Biochemist: The target is a RidA family protein from Pseudomonadota: MATITRLRKSRRMSQIVRHGSTIHLAGQIADDCSQAIEGQSQEVFGNIDALLAEIGLTKSSIVFAQMWLSDLADFAGMNSAWEAWVDPEDPPGRATCQVGLARAGARIEILITAAAEG

The starting binder is a nanobody: DVQLVESGGGLVQAGGSLRLSCAASGFTFGTGYSYWGRQAPGKGREWVSGIYVVDGTTAYASSVKGRFTISRDNAKNTLYLQMNNLKPEDTALYYCAKVVLAGAGVRTYWGQGTQVTVSS

Where do they meet?

Structural biologist: Mainly along the target's helix from Glu38 to Glu54, plus nearby residues including Arg8, Asp31, Lys59 and Trp85. All three binder CDRs contribute, along with framework Arg45 and Trp47. Numbering is sequential along each chain, not an antibody scheme. Every structure and binding outcome here is computed rather than measured.

Biochemist: What is the verdict on D55Y/V106T/R107Y?

Structural biologist: Detrimental, by prediction, so the starting design remains our baseline. Tyr55 trades a salt bridge with target Lys59 for packing and a hydrogen bond to target Asp49. Thr106 adds a hydrogen bond to target Asn47, while position 107 still only grazes target Asp31. The lost charge pair may outweigh the new bonds, but no edit is isolated.

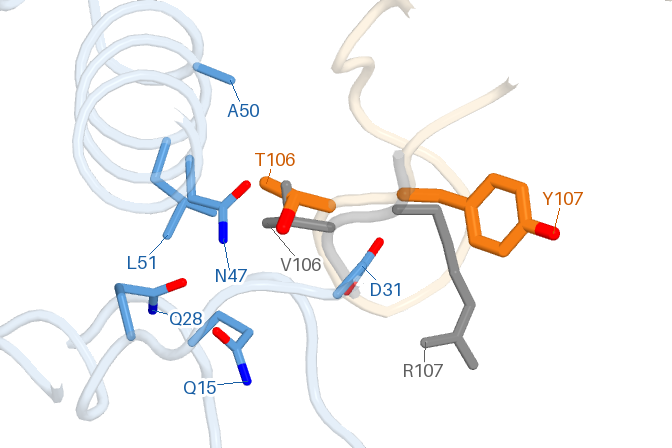
V106T/R107Y near target Asp31, Asn47 and Leu51, with old side chains gray, new ones orange and target residues blue. Throughout, dashed lines are the polar contacts of just the one model drawn; the discussion ignores those that don't recur across predictions.

Biochemist: Is binding lower or higher after Y33F/V99L/G105E?

Structural biologist: Much lower, as modelled. In the baseline, Tyr33 lies against target Gln42, Glu43 and Gly46, Val99 meets target Asn47, and Gly105 skims target Arg8 and Gln15. The candidate has no reliable placement, so its contacts cannot identify the cause.

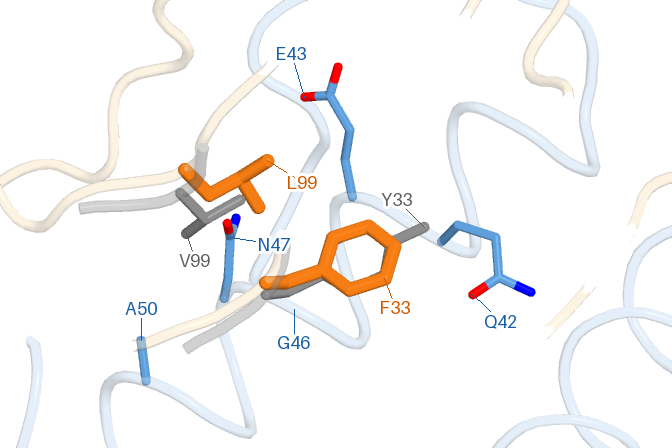
Y33F/V99L beside target Gln42, Glu43, Gly46 and Asn47.

Biochemist: Suppose the binder carries T58I. What happens?

Structural biologist: Probably little change in predicted binding, and the baseline stays. Neither threonine nor isoleucine at this CDR2 position makes lasting contact with the target.

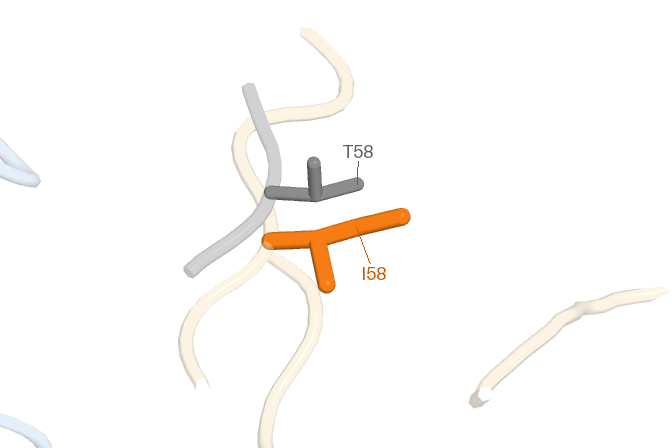
T58I in the binder, with no target residue close enough to draw.

Biochemist: How would you categorise A102S/G105E/R107E?

Structural biologist: Strongly affinity-reducing, by prediction. The original CDR3 residues only brush target Arg8, Gln15 and Asp31, yet the candidate cannot be placed with confidence. Both candidates with G105E share that fate, hinting that the loop needs glycine's small size or flexibility, though other edits accompany it each time.

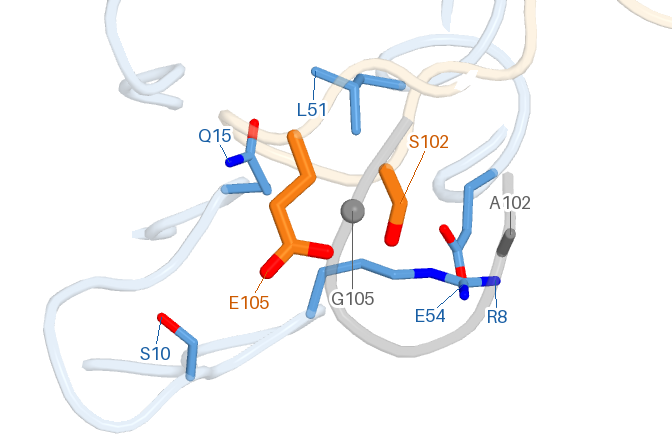
A102S/G105E laid onto the baseline's pose, near target Arg8, Ser10 and Gln15.

Biochemist: True or false: V106I would impair recognition of the target.

Structural biologist: False; predicted recognition stays steady, and the baseline keeps valine. Both side chains rest against target Asn47 and Leu51, so the extra carbon seems tolerated without finding a new partner.

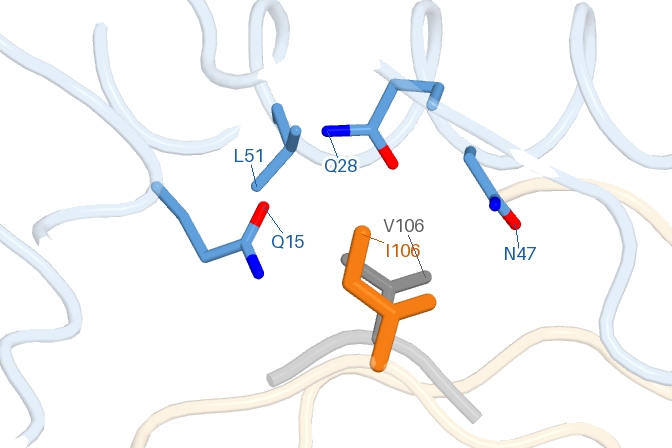
V106I beside target Asn47 and Leu51.

Biochemist: With Y52F, would the complex be more or less stable?

Structural biologist: More stable, as modelled, and this becomes the baseline. Tyr52 in CDR2 hydrogen-bonds to target Gln42 and lies against target Phe45, Asp49 and Trp85. Phe52 gives up that bond and settles against target Gln42, Phe45, Gly46 and Trp85. This partly aromatic patch probably prefers a plain ring, since a hydroxyl costs energy to remove from water.

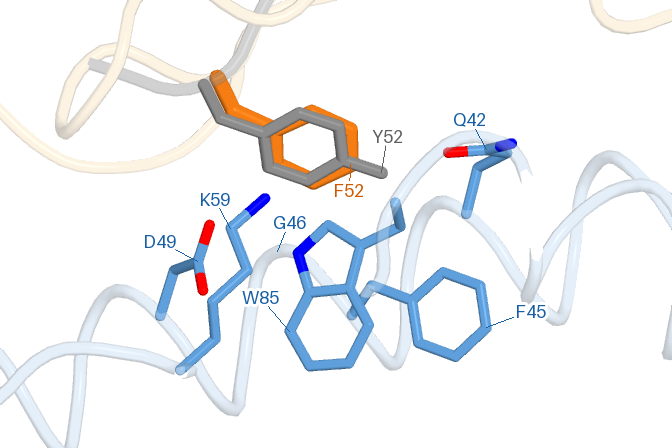
Y52F among target Gln42, Phe45, Gly46 and Trp85.

Biochemist: And the verdict on T108A?

Structural biologist: Predicted to be detrimental, so threonine stays. Ala108 keeps the backbone hydrogen bond and packing with target Asp31, but loses both the hydrogen bond and packing with target Glu43. Here a hydroxyl facing a carboxylate appears useful.

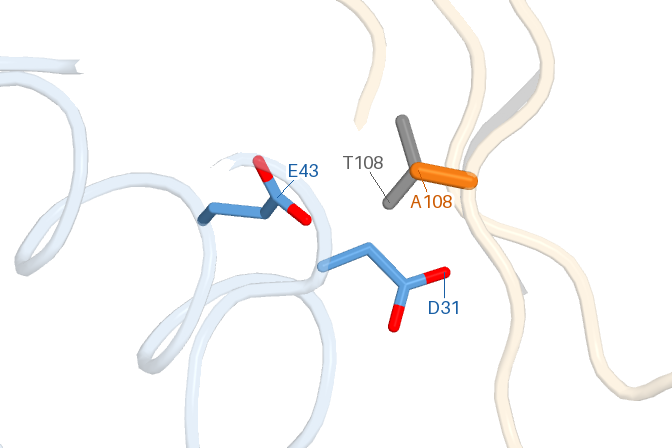
T108A beside target Asp31 and Glu43.

Biochemist: Is binding lower or higher after Y35F/V106I/R107K?

Structural biologist: Neither; it is computed to be essentially the same, and the baseline holds. Phe35 replaces a hydrogen bond to target Glu43 with packing, Ile106 keeps valine's partners, and Lys107 loses the salt bridge that arginine makes with target Asp31 in this baseline. Gains and losses could be cancelling.

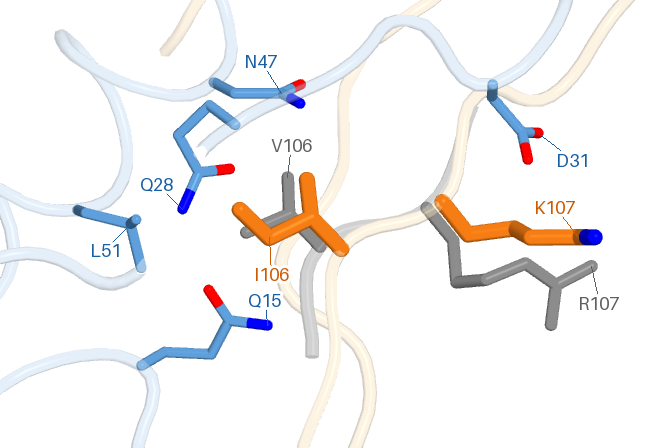
V106I/R107K near target Asp31, Asn47 and Leu51.

Biochemist: Suppose L101Q goes in. What happens to binding?

Structural biologist: It is expected to weaken greatly. Leu101 in CDR3 nestles among target Arg8, Ala50, Leu51 and Glu54. Glutamine hydrogen-bonds to the target's Arg8, Glu54 and Ala50 backbone, but loses its Leu51 contact. The added bonds apparently cannot replace a nonpolar fit.

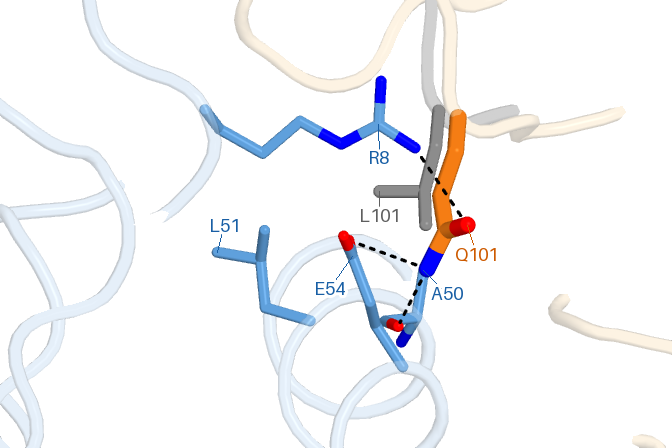
L101Q among target Arg8, Ala50, Leu51 and Glu54.

Biochemist: Is L101F affinity-enhancing, affinity-reducing or neutral?

Structural biologist: Sharply affinity-reducing in the prediction, so leucine stays. The ring keeps target Arg8 and Leu51 but exchanges target Ala50 and Glu54 for Gln15 and Asn47, while binder Ala104 leaves target Ser10. Shape seems to matter here as well as hydrophobicity.

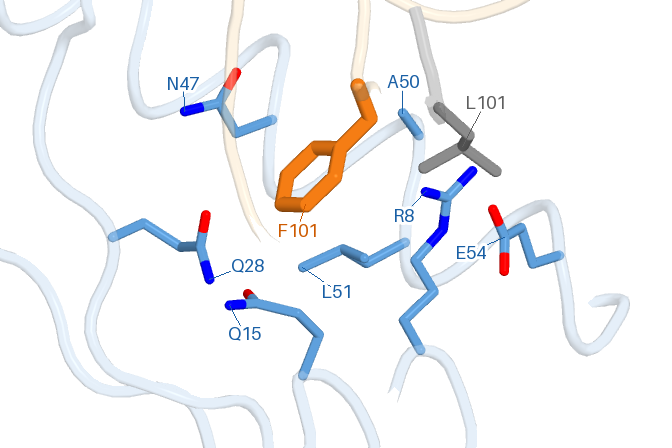
L101F near target Arg8, Gln15, Asn47 and Leu51.

Biochemist: True or false: V54A/V99I/V100A would impair recognition.

Structural biologist: False; predicted recognition improves, and all three edits join the baseline. Ala54 loses valine's contact with target Thr58, and position 100 has no persistent partner either way. Position 99 shifts from target Asn47 to Glu43 and Gly46, while binder Tyr33 gains a hydrogen bond to target Gln42. Isoleucine may cover the helix better, but the credit belongs to the set.

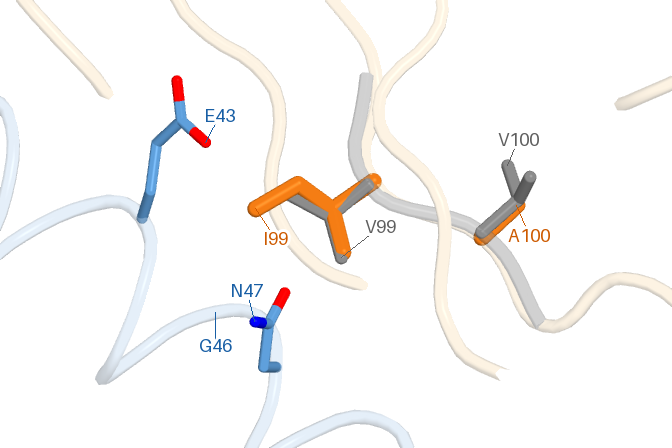
V99I/V100A near target Glu43, Gly46 and Asn47.

Biochemist: If F52Y goes in now, is the complex more or less stable?

Structural biologist: Far less stable, as modelled. Tyrosine hydrogen-bonds to the side chain and backbone of target Gln42 and keeps target Phe45 and Trp85, but loses the contact phenylalanine now makes with target Asp49. The plain ring is favored in both backgrounds.

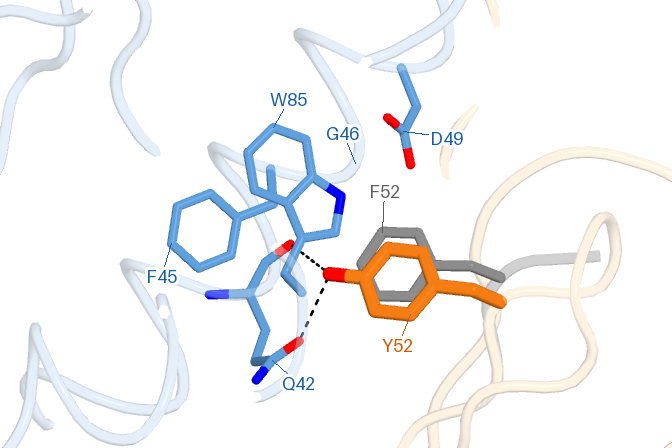
F52Y among target Gln42, Phe45, Asp49 and Trp85.

Biochemist: Your verdict on F52M?

Structural biologist: Highly detrimental, by prediction, so Phe52 remains. Methionine retains target Asp49 but loses target Phe45 and Trp85. A flexible nonpolar chain seems a poor substitute for a flat ring against these aromatics.

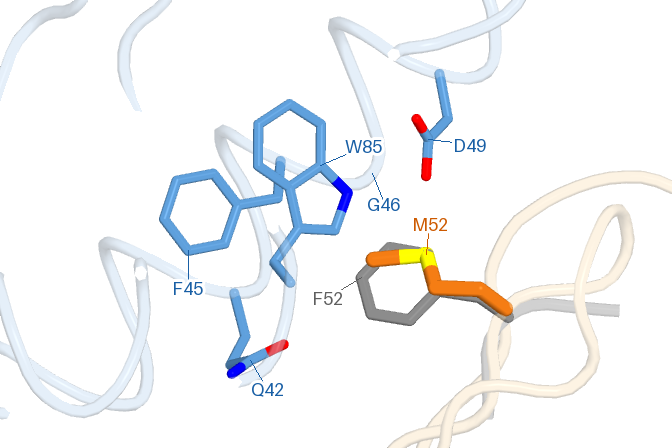
F52M near target Phe45, Asp49 and Trp85.

Biochemist: Does Y35E/L101M/G105S leave binding lower or higher?

Structural biologist: Far lower, as computed. Glu35 puts a negative charge beside target Glu43, where tyrosine offers a hydrogen bond and packing. Met101 swaps target Ala50 for Leu51, and Ser105 loses glycine's faint contacts with target Arg8 and Gln15. Repulsion is a plausible cause, though the other edits may contribute.

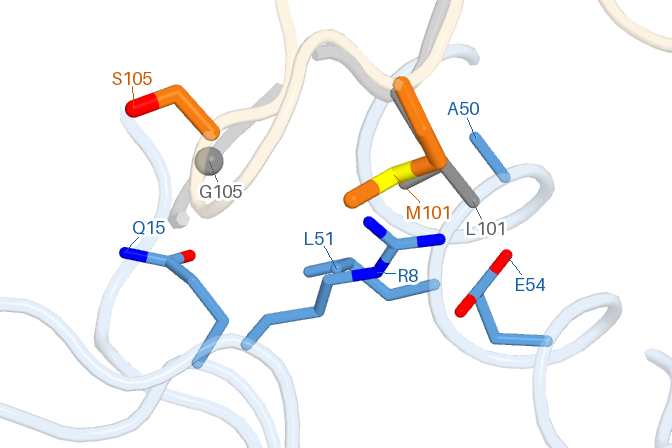
L101M/G105S near target Arg8, Gln15, Leu51 and Glu54.

Biochemist: Suppose A104D is introduced. What follows?

Structural biologist: Probably little change in modelled binding, and alanine stays. Either residue rests on target Ser10. Aspartate forms no salt bridge with nearby target Arg8 or Lys9, which may be why its charge brings no benefit.

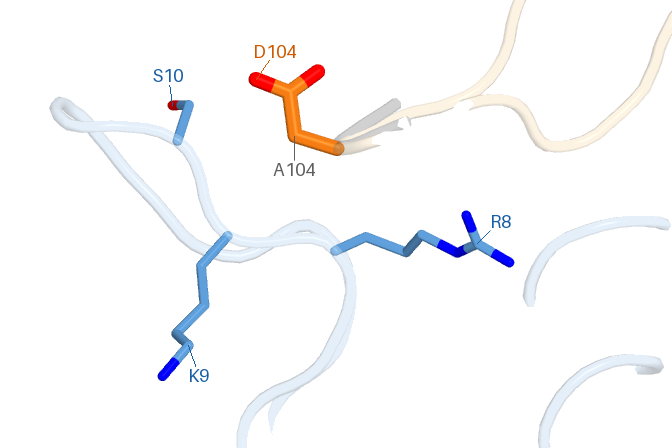
A104D beside target Arg8, Lys9 and Ser10.

Biochemist: How would you categorise Y35F alone?

Structural biologist: Affinity-enhancing, by prediction, and it enters the baseline. This CDR1 ring loses its hydrogen bond to target Glu43 but still leans on that residue, and binder Thr108 gains packing there. With Thr108 already bonding to the carboxylate, tyrosine's hydroxyl may be dispensable. The earlier neutral result with Y35F involves two companion edits and a different baseline.

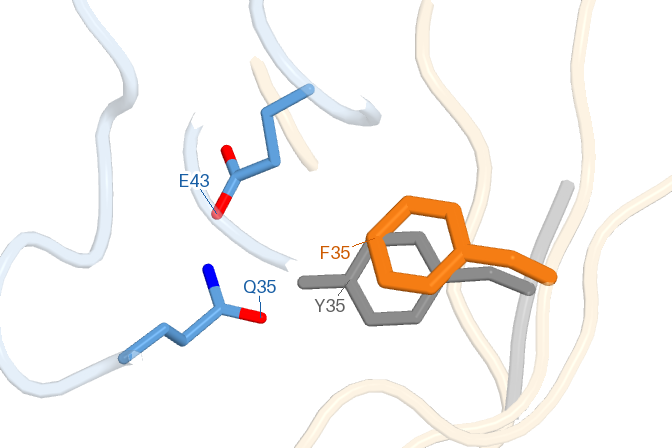
Y35F near target Gln35 and Glu43.

Biochemist: True or false: I99D would impair recognition.

Structural biologist: True; predicted recognition is severely impaired. In this baseline Ile99 covers target Glu43, Gly46 and Asn47, whereas the candidate has no dependable bound arrangement. Burying a carboxylate near target Glu43 is probably costly.

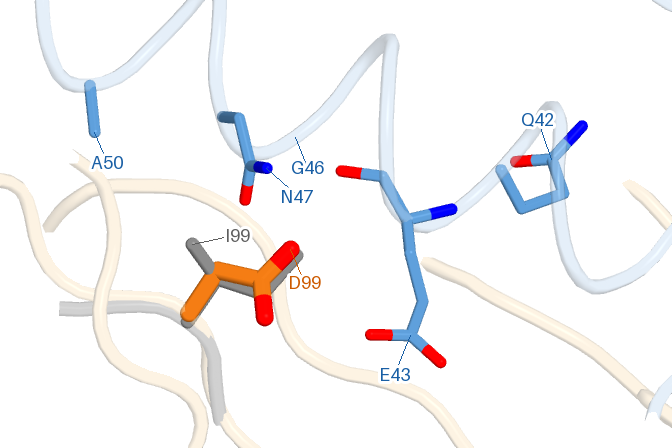
I99D laid onto the baseline's pose, near target Glu43, Gly46 and Asn47.

Biochemist: Which design comes out best overall?

Structural biologist: The one carrying Y35F/Y52F/V54A/V99I/V100A, predicted to bind far better than the start, with a confidently modelled interface: DVQLVESGGGLVQAGGSLRLSCAASGFTFGTGYSFWGRQAPGKGREWVSGIFVADGTTAYASSVKGRFTISRDNAKNTLYLQMNNLKPEDTALYYCAKIALAGAGVRTYWGQGTQVTVSS

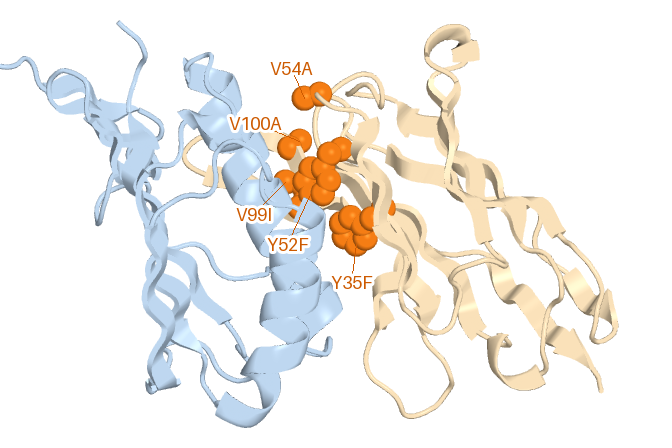
The final complex, with the target pale blue, the binder pale orange and side chains that differ from the start as orange spheres.

Biochemist: So what does this target want from a binder?

Structural biologist: The predictions favor well-fitted nonpolar side chains along its helix: Phe52 against target Phe45 and Trp85, Phe35 against target Glu43, and Leu101 between target Arg8, Ala50 and Glu54. Ile99 suits the surface around target Gly46, although its benefit is never isolated.

They also favor keeping Thr108 bonded to target Glu43. The best design retains salt bridges from binder Asp55 to target Lys59 and binder Arg45 to target Asp32, plus binder Tyr33 and Trp47 against target Gln42, though none is tested alone. Binder positions 58, 104 and 106 tolerate the single edits tried.

The predictions disfavor tyrosine or methionine at binder position 52, glutamine or phenylalanine at 101, and aspartate at 99. Glutamate at 35 or 105 is suspect, on evidence from combined edits only. On this surface, extra hydrogen bonds do not appear to make up for lost packing.